Substitutions in a minibinder against shikimate kinase

The target is shikimate kinase from Myxococcia; the sequence shown may be one domain of it.

Target sequence: MKIVLIGFMGSGKSTIGAQLAEQLGYTFVDLDSLLLQQNPSFGDIAEIFTKHGEDHFRALERACVRSQREAQQTVISTGGGSIIQPENIEQLRAHGGLLIYLDTSFAIIQQRIGTETSTRPLFMDVDKAKTLYNTRRQLYEDAADITIQTDTSTPQEVCRHILSQLKALT

Starting design, a 69-residue minibinder: MSKKNFTKEELEEMEEIRKLFEKVMKRFGPEAQRRFDEVFDDSNNAEEFEENFEKFRRWLKREYPWFFR

Predicted structure:
Amino acid sequence: MKIVLIGFMGSGKSTIGAQLAEQLGYTFVDLDSLLLQQNPSFGDIAEIFTKHGEDHFRALERACVRSQREAQQTVISTGGGSIIQPENIEQLRAHGGLLIYLDTSFAIIQQRIGTETSTRPLFMDVDKAKTLYNTRRQLYEDAADITIQTDTSTPQEVCRHILSQLKALT
Amino acid sequence: MSKKNFTKEELEEMEEIRKLFEKVMKRFGPEAQRRFDEVFDDSNNAEEFEENFEKFRRWLKREYPWFFR
């Protein structure tokens, strides 16, 4: 199967995704890391935004997502904004991609991202950050095949819950 | 009609399965939805439910191998 974790930044997608892949014997792919590997002239995502802007980043993101269309026995951790574009949802769903939304409350997201000060400008203005969170939450819920509540759970507990849901499906 | 015999705990587990499949079933055709609903409607106890649900999952994997690959 292809398992795709979606959710807001700070929801634990990469940590939970890596553990899930290990438990399944699957490949783990972090799309932001893969994007940088495919574009080695950039040191990080922020450099792409600063030098070339968001539209260029979104084009690189679309190409990166497309490269995973036919992935199998793979857990994919997505960037928080990747599901804004319907093309990305279509590519992630292709060939039996199962979309799992890691639903983390705004308070927990804010706490986790707040410890990374100044590197996350979207959370510098609390009102704007909450508006973005609420807008994207609806997009994640609409795209997801499965929603997992994460607020009161460790990454290991979330991973066990996902495995239990996958077992019920198969 | 056969008398249905489920404990409260068994009914709660069945409802969790129904909720789990609610959105996923939209990935499949209307016959899949009909067969899924029949697992609940046609089962009279937990043993029958488990048996019918396993038959449904085997059918689903045969009809939609691209999803379960």
């Amino acid at each position: 199967m292809k398992i795709v974790l979606i959710g807001f930044m700070g929801s634990g997608k990469s940590t939970i995704g890596a553990q899930l892949a290990e438990q399944l014997g699957y490949t783990f792919v972090d799309l932001d890391s893969l994007l940088l590997q495919q574009n080695p002239s950039f040191g990080d995502i922020a450099e792409i935004f600063t030098k070339h802007g968001e539209d260029h980043f979104r084009a690189l993101e679309r190409a990166c997502v497309r490269s995973q269309r036919e992935a199998q026995q793979t857990v994919i951790s997505t960037g928080g904004g990747s599901i804004i574009q319907p093309e990305n949802i279509e590519q992630l769903r292709a060939h039996g991609g199962l979309l799992i939304y890691l639903d983390t409350s705004f308070a927990i997201i804010q706490q986790r991202i707040g410890t990374e000060t100044s590197t996350r400008p979207l959370f510098m203005d609390v009102d704007k950050a909450k508006t973005l969170y609420n807008t994207r939450r609806q997009l994640y819920e609409d795209a997801a095949d499965i929603t997992i509540q994460t607020d009161t759970s460790t990454p290991q507990e979330v991973c066990r819950h996902i495995l239990s849901q996958l077992k019920a499906l198969t | 009609m056969s008398k249905k015999n489920f404990t409260k705990e068994e009914l709660e587990e069945m409802e969790e399965i129904r909720k789990l499949f609610e959105k996923v079933m939209k990935r499949f055709g209307p016959e899949a939805q009909r067969r899924f609903d029949e697992v609940f409607d046609d089962s009279n106890n937990a043993e029958e439910f488990e048996e019918n649900f396993e038959k449904f999952r085997r059918w689903l994997k045969r009809e939609y191998p691209w999803f379960f690959r």

The structures and the binding changes described here are all what a computational model predicts, not what anyone has measured.

Step 1 takes the starting design as the running best and makes one substitution, E47K, on the binder's third helix. E47 has no lasting contact with the target, so the change swaps a negative side chain for a positive one away from the interface. After E47K, the binder is predicted to hold on to the target about as tightly as the running best does. K47 finds no lasting contact either, though the binder's R27 now also rests against the target's D145. The likely reason for so little change is that the side chain points at nothing on the target. The starting design stays the running best.

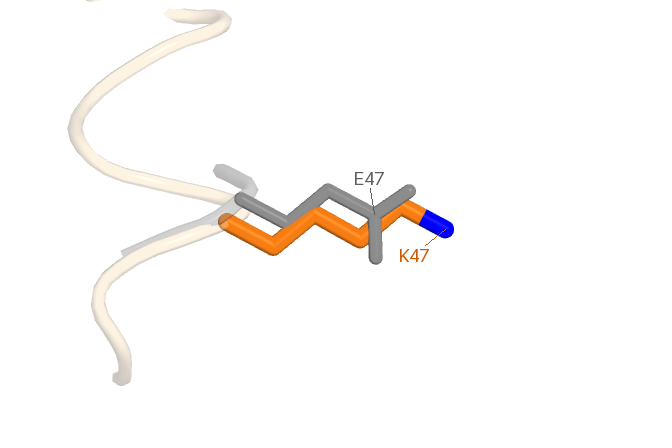
E47K, with the old side chain in gray and the new one in orange; target residues would be blue, but none is close enough to be drawn. In every panel, a dashed line is a polar contact in that particular model; a bond that most other predictions lack is treated as absent in the text.

Step 2 makes three substitutions in the starting design: L20K, K23E and R57H. On the first helix, L20 lies against the target's I146, Q165 and L169, while K23 hydrogen-bonds through its side chain to the backbone of E141 and A144 and lies along D145. On the third helix, R57 hydrogen-bonds to the backbone of K167 and A168. Predicted affinity for the L20K, K23E, R57H variant goes down. The model no longer places any of the three new side chains with confidence. K23E probably hurts by setting a negative charge beside the negative D145, but the three changes came together and their shares can't be separated. The starting design is kept.

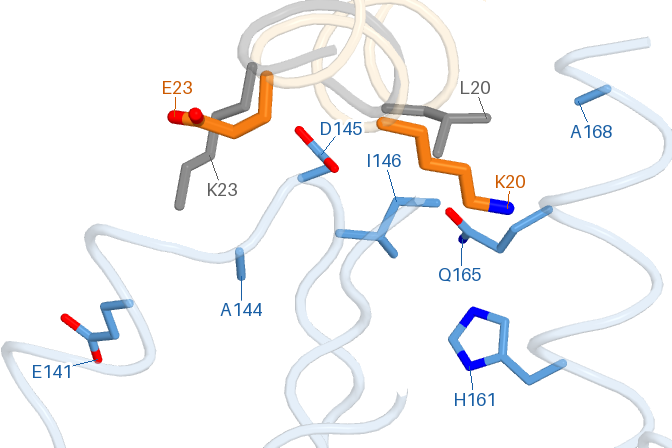
L20K and K23E, laid onto the earlier design's pose, near target residues E141, A144, D145, I146 and Q165.

Step 3 pairs L20F with F67Y, again in the starting design. L20 has the nonpolar and mixed surroundings just described; F67, in the binder's C-terminal loop, lies against the target's G96. Introduced into this binder, the pair is predicted to be a setback for binding. Neither new side chain settles into a dependable position. Phenylalanine is bulkier than leucine and may not fit the space L20 fills, but the blame could equally lie with F67Y. The running best is unchanged.

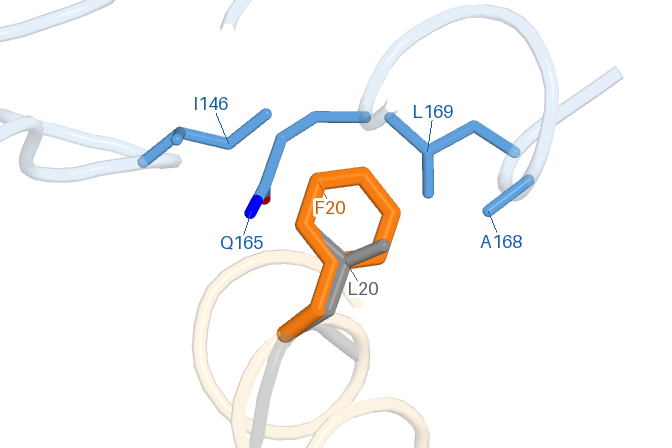
L20F, laid onto the earlier design's pose, near target residues I146, Q165, A168 and L169.

Step 4 tries R57Y, W66T and F67N together in the starting design. R57 holds the backbone of K167 and A168, and the two aromatic loop residues, W66 and F67, both lie against G96. One would expect this variant, compared with the running best, to bind the target more weakly. The model is unsure where all three replacements go. Threonine and asparagine are smaller and not aromatic, so they likely cover G96 less well, while tyrosine lacks arginine's charge; which loss matters most is unknown. The starting design is retained.

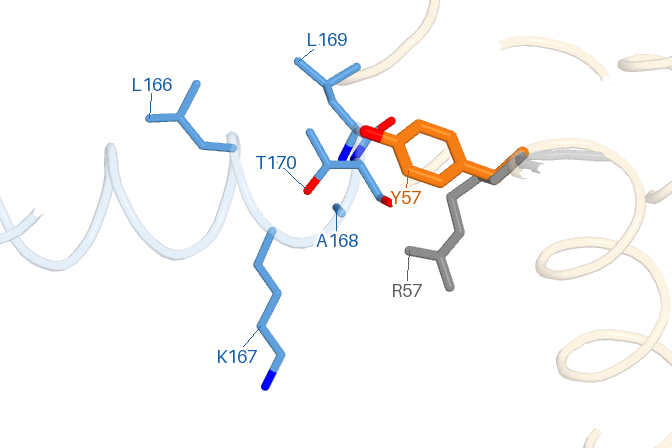
R57Y, laid onto the earlier design's pose, near target residues K167, A168, L169 and T170.

Step 5 makes K23M alone in the starting design. K23 is the first-helix lysine that hydrogen-bonds to the backbone of E141 and A144 and lies along D145. The computed outcome of K23M is that it destabilizes the complex with the target. M23 has no trustworthy placement. Methionine is of similar length but uncharged and unable to hydrogen-bond in lysine's way, which probably explains the loss beside an acidic residue. The starting design goes forward.

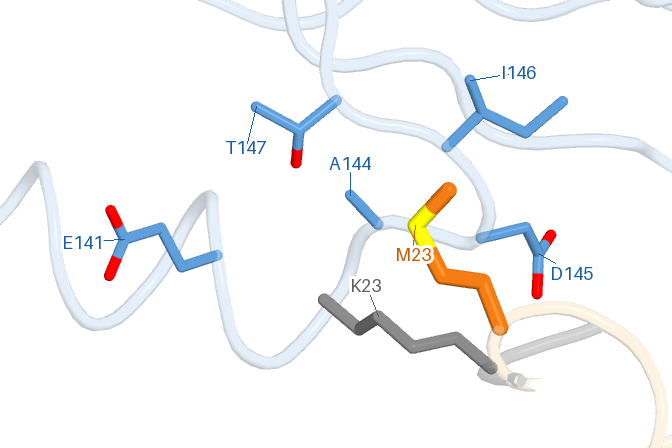
K23M near target residues E141, A144, D145, I146 and T147.

Step 6 combines F21Y with F68M in the starting design. F21, on the first helix, lies against the target's A168 and L169; F68, in the loop, only grazes M1, L169 and T170. Curator note: with F21Y and F68M in place, the binder plausibly binds the target worse, as the model sees it. Neither new residue is placed reliably. Tyrosine adds a polar hydroxyl where the neighbours are largely nonpolar, which may not suit F21's site, but F68M could be responsible instead. The running best does not change.

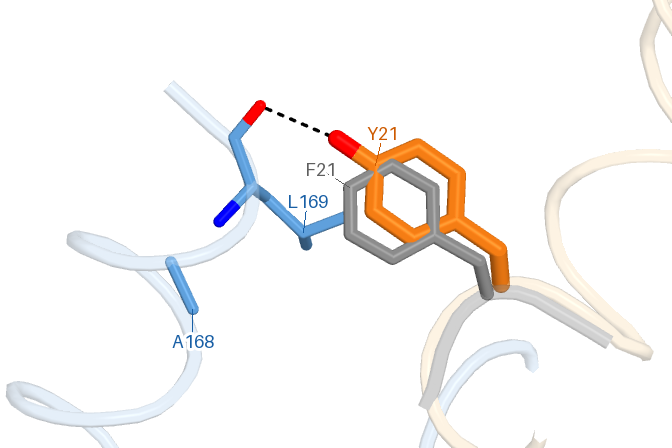
F21Y near target residues A168 and L169.

Step 7 makes F21E, K23R and F53W in the starting design. F21 lies on A168 and L169, K23 holds the E141 and A144 backbone beside D145, and F53, on the third helix, makes only slight contact with A168. After these substitutions, the binder is predicted to hold on to the target more loosely than the running best does. None of the three new side chains has a confident position. F21E puts a negative charge against nonpolar L169, a plausible cause, yet the result belongs to the set as a whole. The starting design remains in use.

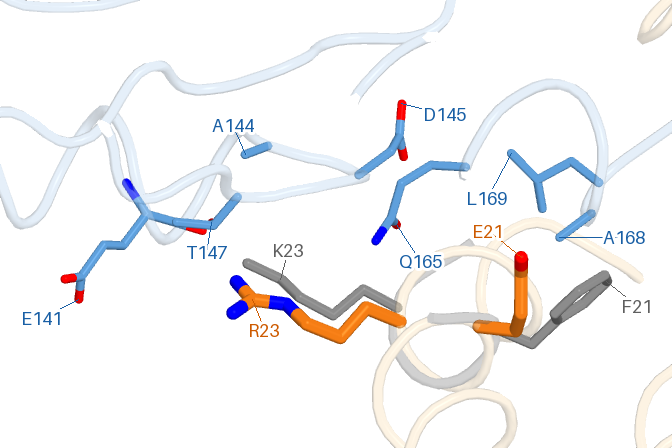
F21E and K23R, laid onto the earlier design's pose, near target residues E141, A144, D145, A168 and L169.

Step 8 makes R69V, at the binder's last residue, in the starting design. R69 is joined to the target's M1 by a hydrogen bond between the two backbones. Predicted affinity for the R69V variant goes down. V69 is not placed with confidence. Because the listed bond involves the backbone and not the arginine side chain, the contacts do not really explain the loss. The starting design is kept.

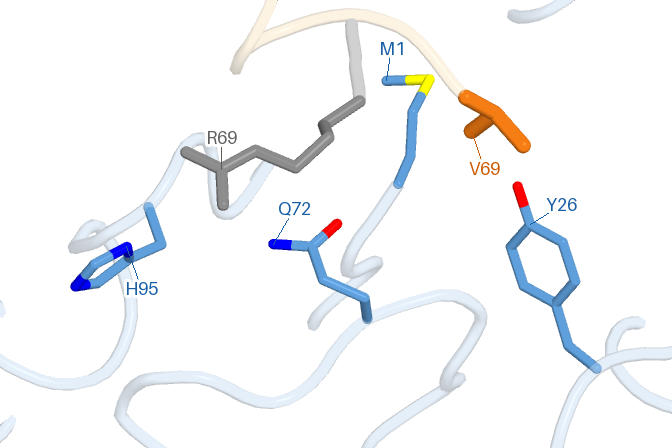
R69V, laid onto the earlier design's pose, near target residues M1, Y26, Q72 and H95.

Step 9 returns to K23 in the starting design, with K23F alone. The lysine's hydrogen bonds to the backbone of E141 and A144, and its contact with D145, are again at stake. Introduced into this binder, K23F is predicted to be a setback for binding. F23 finds no dependable position. Like methionine, phenylalanine brings no positive charge to D145, and that shared lack is the likely reason. The starting design is still the running best.

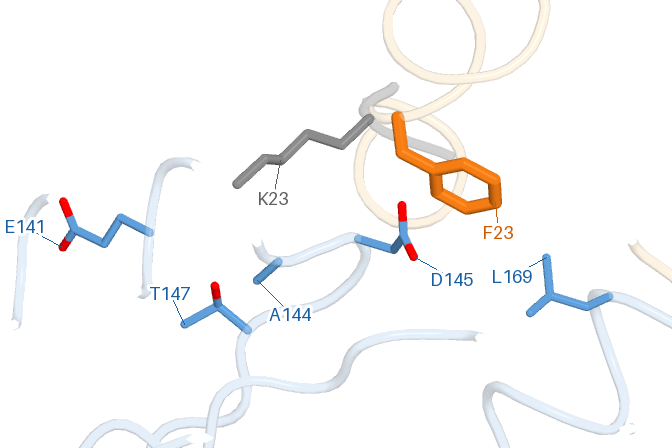
K23F near target residues E141, A144, D145, T147 and L169.

Step 10 makes E13K on the first helix and A46G on the third, in the starting design. Neither E13 nor A46 has a lasting contact with the target. One would expect the E13K, A46G variant, compared with the running best, to bind the target far more tightly. K13 and G46 still do not touch the target; elsewhere, L20 gains contact with A168 while F67 loses G96. These small shifts do not explain so large a predicted gain, and the pair can't be split. Both substitutions are carried forward in the new running best.

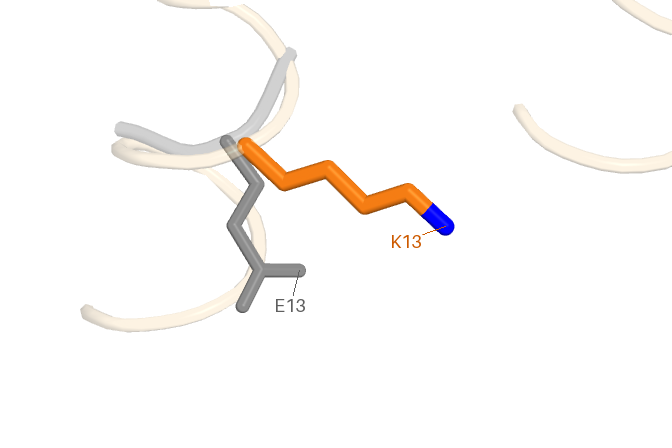
E13K, with no target residue close enough to be drawn.

Step 11 makes R27L in this new running best. R27, on the first helix, hydrogen-bonds to the backbone of R93 and G97, forms a salt bridge with D145 and lies against R93, whose like charge is close by. The computed outcome of R27L is that it strongly destabilizes the complex with the target. L27 has no reliable placement. Leucine can form neither the salt bridge nor the hydrogen bonds, which probably outweighs any relief from the nearby R93. The E13K, A46G design is kept.

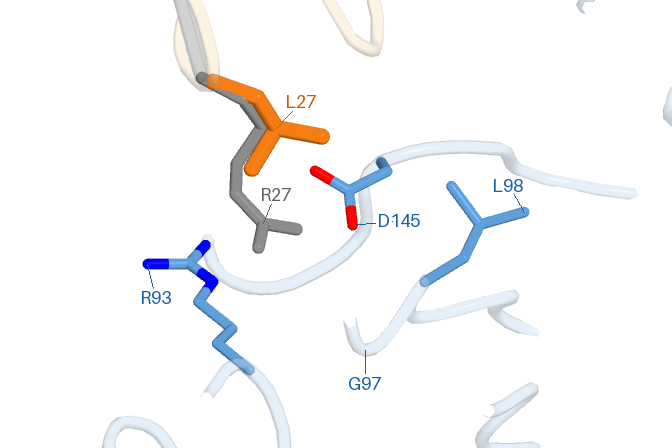
R27L, laid onto the earlier design's pose, near target residues R93, G97, L98 and D145.

Step 12 makes R57Q alone in the running best. R57 hydrogen-bonds to the backbone of K167 and A168. Curator note: with R57Q in place, the binder plausibly binds the target worse, by the model's estimate. Q57 keeps the hydrogen bond to A168 but not the one to K167, even as F21 regains A168 and F67 regains G96. Glutamine is shorter than arginine and uncharged, so the lost bond is a likely cause. The running best stands.

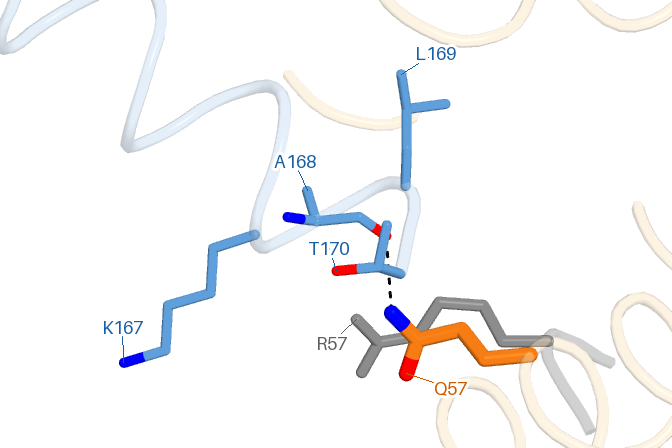
R57Q near target residues K167, A168, L169 and T170.

Step 13 makes F53Y in the running best. F53, on the third helix, makes only slight contact with A168. After F53Y, the binder is predicted to hold on to the target more tightly than the running best does. Y53 now hydrogen-bonds through its side chain to the backbone of A168. Tyrosine keeps the aromatic ring and adds a hydroxyl, which likely accounts for the gain. F53Y joins the running best.

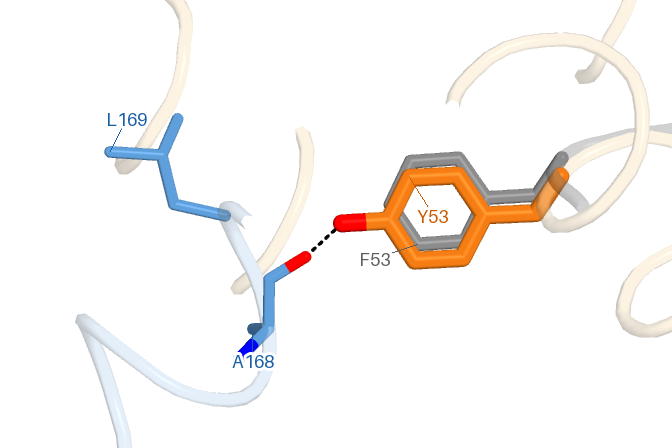
F53Y near target residues A168 and L169.

Step 14 makes E10D, V24L and R69Q in the running best. E10 has no lasting contact; V24, on the first helix, lies against D145; R69 has its backbone bond to M1 and a side-chain hydrogen bond to H95. Predicted affinity for this variant goes up. D10 still touches nothing, L24 reaches L169 as well as D145, and Q69 keeps the M1 bond while trading H95 for contact with Q72. F68 loses T170. Leucine's extra size probably helps it meet L169, but the gain belongs to all three changes. All are carried forward.

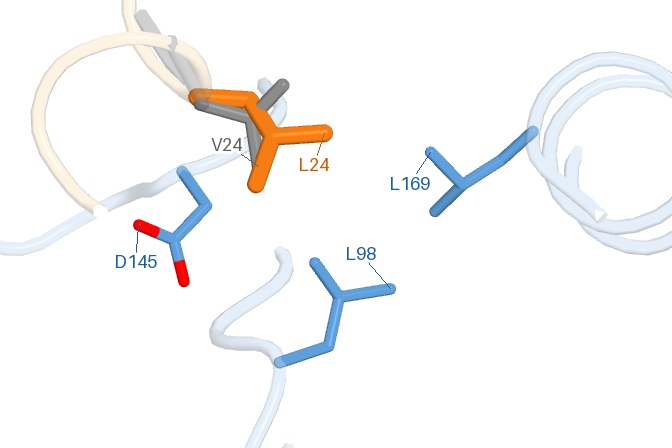
V24L near target residues L98, D145 and L169.

Step 15 makes K23H, R27K and F67S in the running best. K23 hydrogen-bonds to the E141 backbone and lies along D145, R27 holds R93, G97 and D145, and F67 lies on G96. Introduced into this binder, the three together are predicted to be a large setback for binding. None of the replacements is confidently placed. R27K keeps the positive charge but not arginine's broader capacity for hydrogen bonding, one possible reason among three changes. The running best is unchanged.

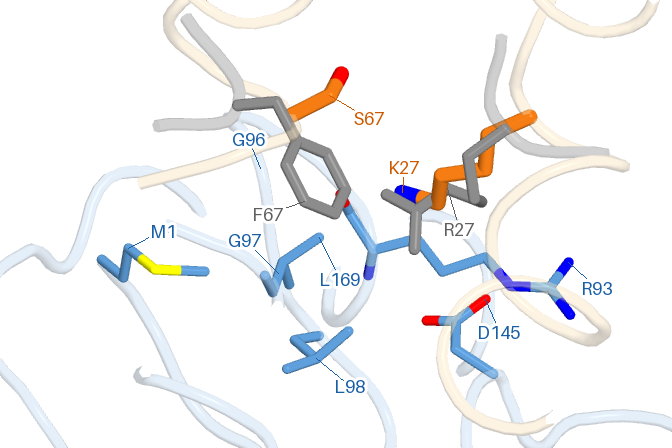
R27K and F67S, laid onto the earlier design's pose, near target residues R93, G96, G97 and D145.

Step 16 makes L24E and F68H in the running best. L24 lies against D145 and L169, and F68 against L169. One would expect this variant, compared with the running best, to bind the target much more weakly. Neither new side chain has a settled position. A glutamate beside D145 sets two negative charges close together, a likely problem, though F68H may contribute. The running best is retained.

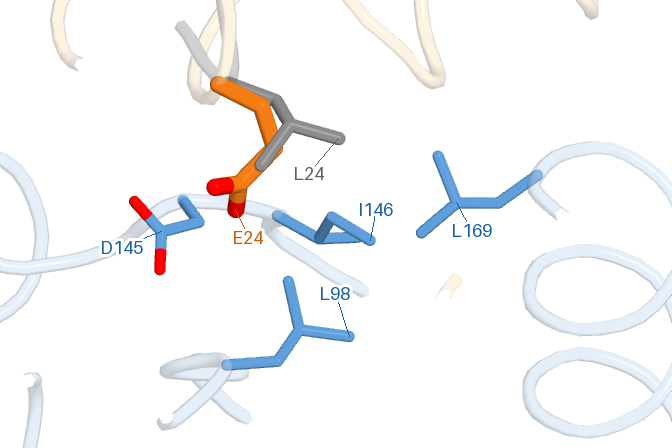
L24E, laid onto the earlier design's pose, near target residues L98, D145, I146 and L169.

Step 17 makes L20A, L24N and W66Y in the running best. L20 covers I146, Q165, A168 and L169; L24 lies on D145 and L169; W66 only grazes H95 and G96. The computed outcome of the three is that they strongly destabilize the complex with the target. The model is confident of none of the new side chains. Alanine is much smaller than leucine and asparagine is polar, so nonpolar contact probably shrinks, but the shares are unknown. The running best goes on unaltered.

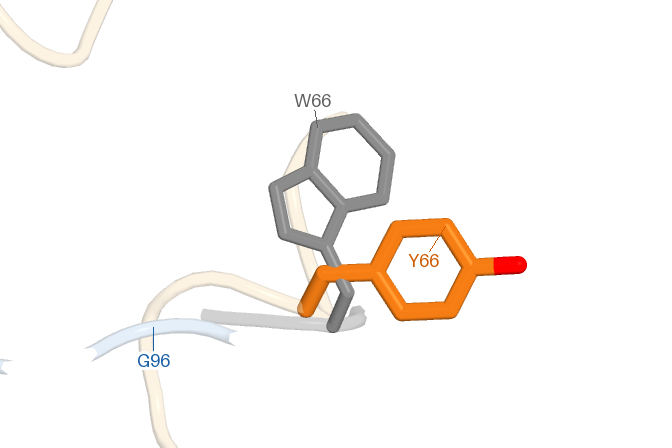
W66Y, laid onto the earlier design's pose, near target residue G96.

Step 18 makes K23F and Y53R in the running best. K23 holds the E141 backbone and lies along D145, while Y53 hydrogen-bonds to the backbone of A168. Curator note: with K23F and Y53R in place, the binder plausibly binds the target far worse, again as a prediction. Neither replacement is placed reliably. K23F again removes the positive charge near D145, and Y53R removes an aromatic ring; either or both could matter. The running best is kept.

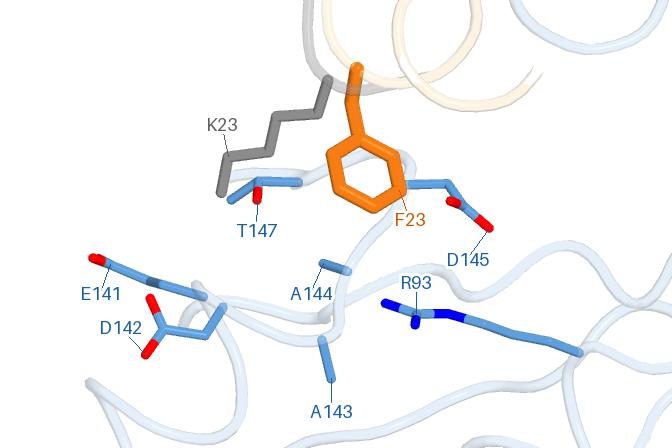
K23F, laid onto the earlier design's pose, near target residues R93, E141, A144, D145 and T147.

Step 19 makes Y53N alone in the running best. Y53 has its side-chain hydrogen bond to the backbone of A168. After Y53N, the binder is predicted to hold on to the target far more loosely than the running best does. N53 makes no lasting contact. L20 loses A168 and L169, and K23 exchanges D145 for a bond to the A144 backbone; F21 gains I146 and L24 gains L98. Asparagine is smaller and has no ring, so it probably cannot replace tyrosine here. The running best is not replaced.

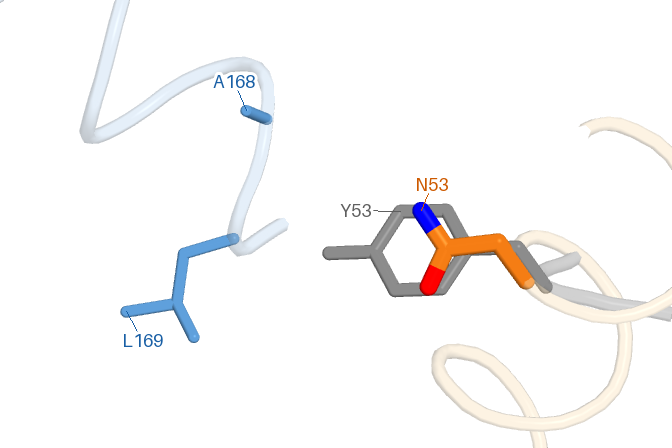
Y53N near target residues A168 and L169.

The best design overall is therefore the one reached at step 14, carrying E10D, E13K, V24L, A46G, F53Y and R69Q. It is predicted to bind far more tightly than the starting design.

Final design: MSKKNFTKEDLEKMEEIRKLFEKLMKRFGPEAQRRFDEVFDDSNNGEEFEENYEKFRRWLKREYPWFFQ

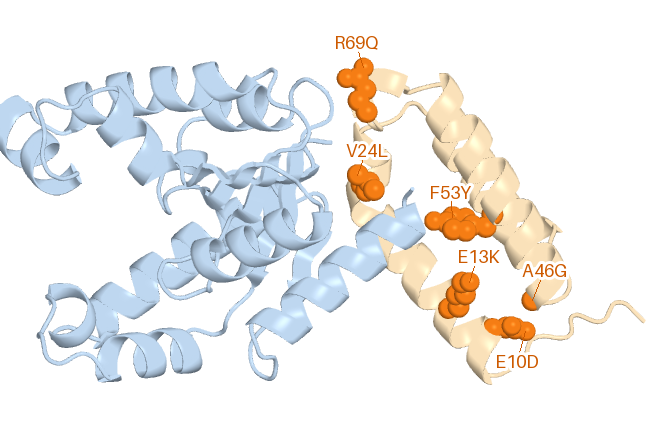
The whole final complex, with the target in pale blue, the binder in pale orange and the side chains that differ from the start as orange spheres.

What this target wants from a binder, as far as the predictions favor anything, begins with positive charge on the first helix. Position 27 favors arginine, which meets D145 and the backbone of R93 and G97; leucine alone is predicted to be very costly, and lysine fared badly in company. Position 23 favors lysine near D145 and E141; methionine and phenylalanine each fail alone, while glutamate, arginine and histidine were tried only in groups that lost.

Between these charges, the helix needs nonpolar side chains. Leucine at 20 and 24 and phenylalanine at 21 meet the surface around I146, A168 and L169. Polar, charged or poorly sized replacements are best avoided there, though every such test included other changes.

On the third helix, position 53 favors tyrosine, whose ring and hydroxyl suit A168; asparagine is predicted to be much worse. Position 57 favors arginine, long enough to hold the backbone of both K167 and A168. K61, which hydrogen-bonds to the T170 backbone, was never varied, so it is simply worth keeping.

In the C-terminal loop, the aromatic residues at 66, 67 and 68 are safer left alone, although no test isolates them. At 69, valine is unfavorable, while glutamine is accepted within a winning group. Finally, positions away from the target can matter: E13K with A46G brings a large predicted gain that the contacts do not explain, whereas E47K changes little.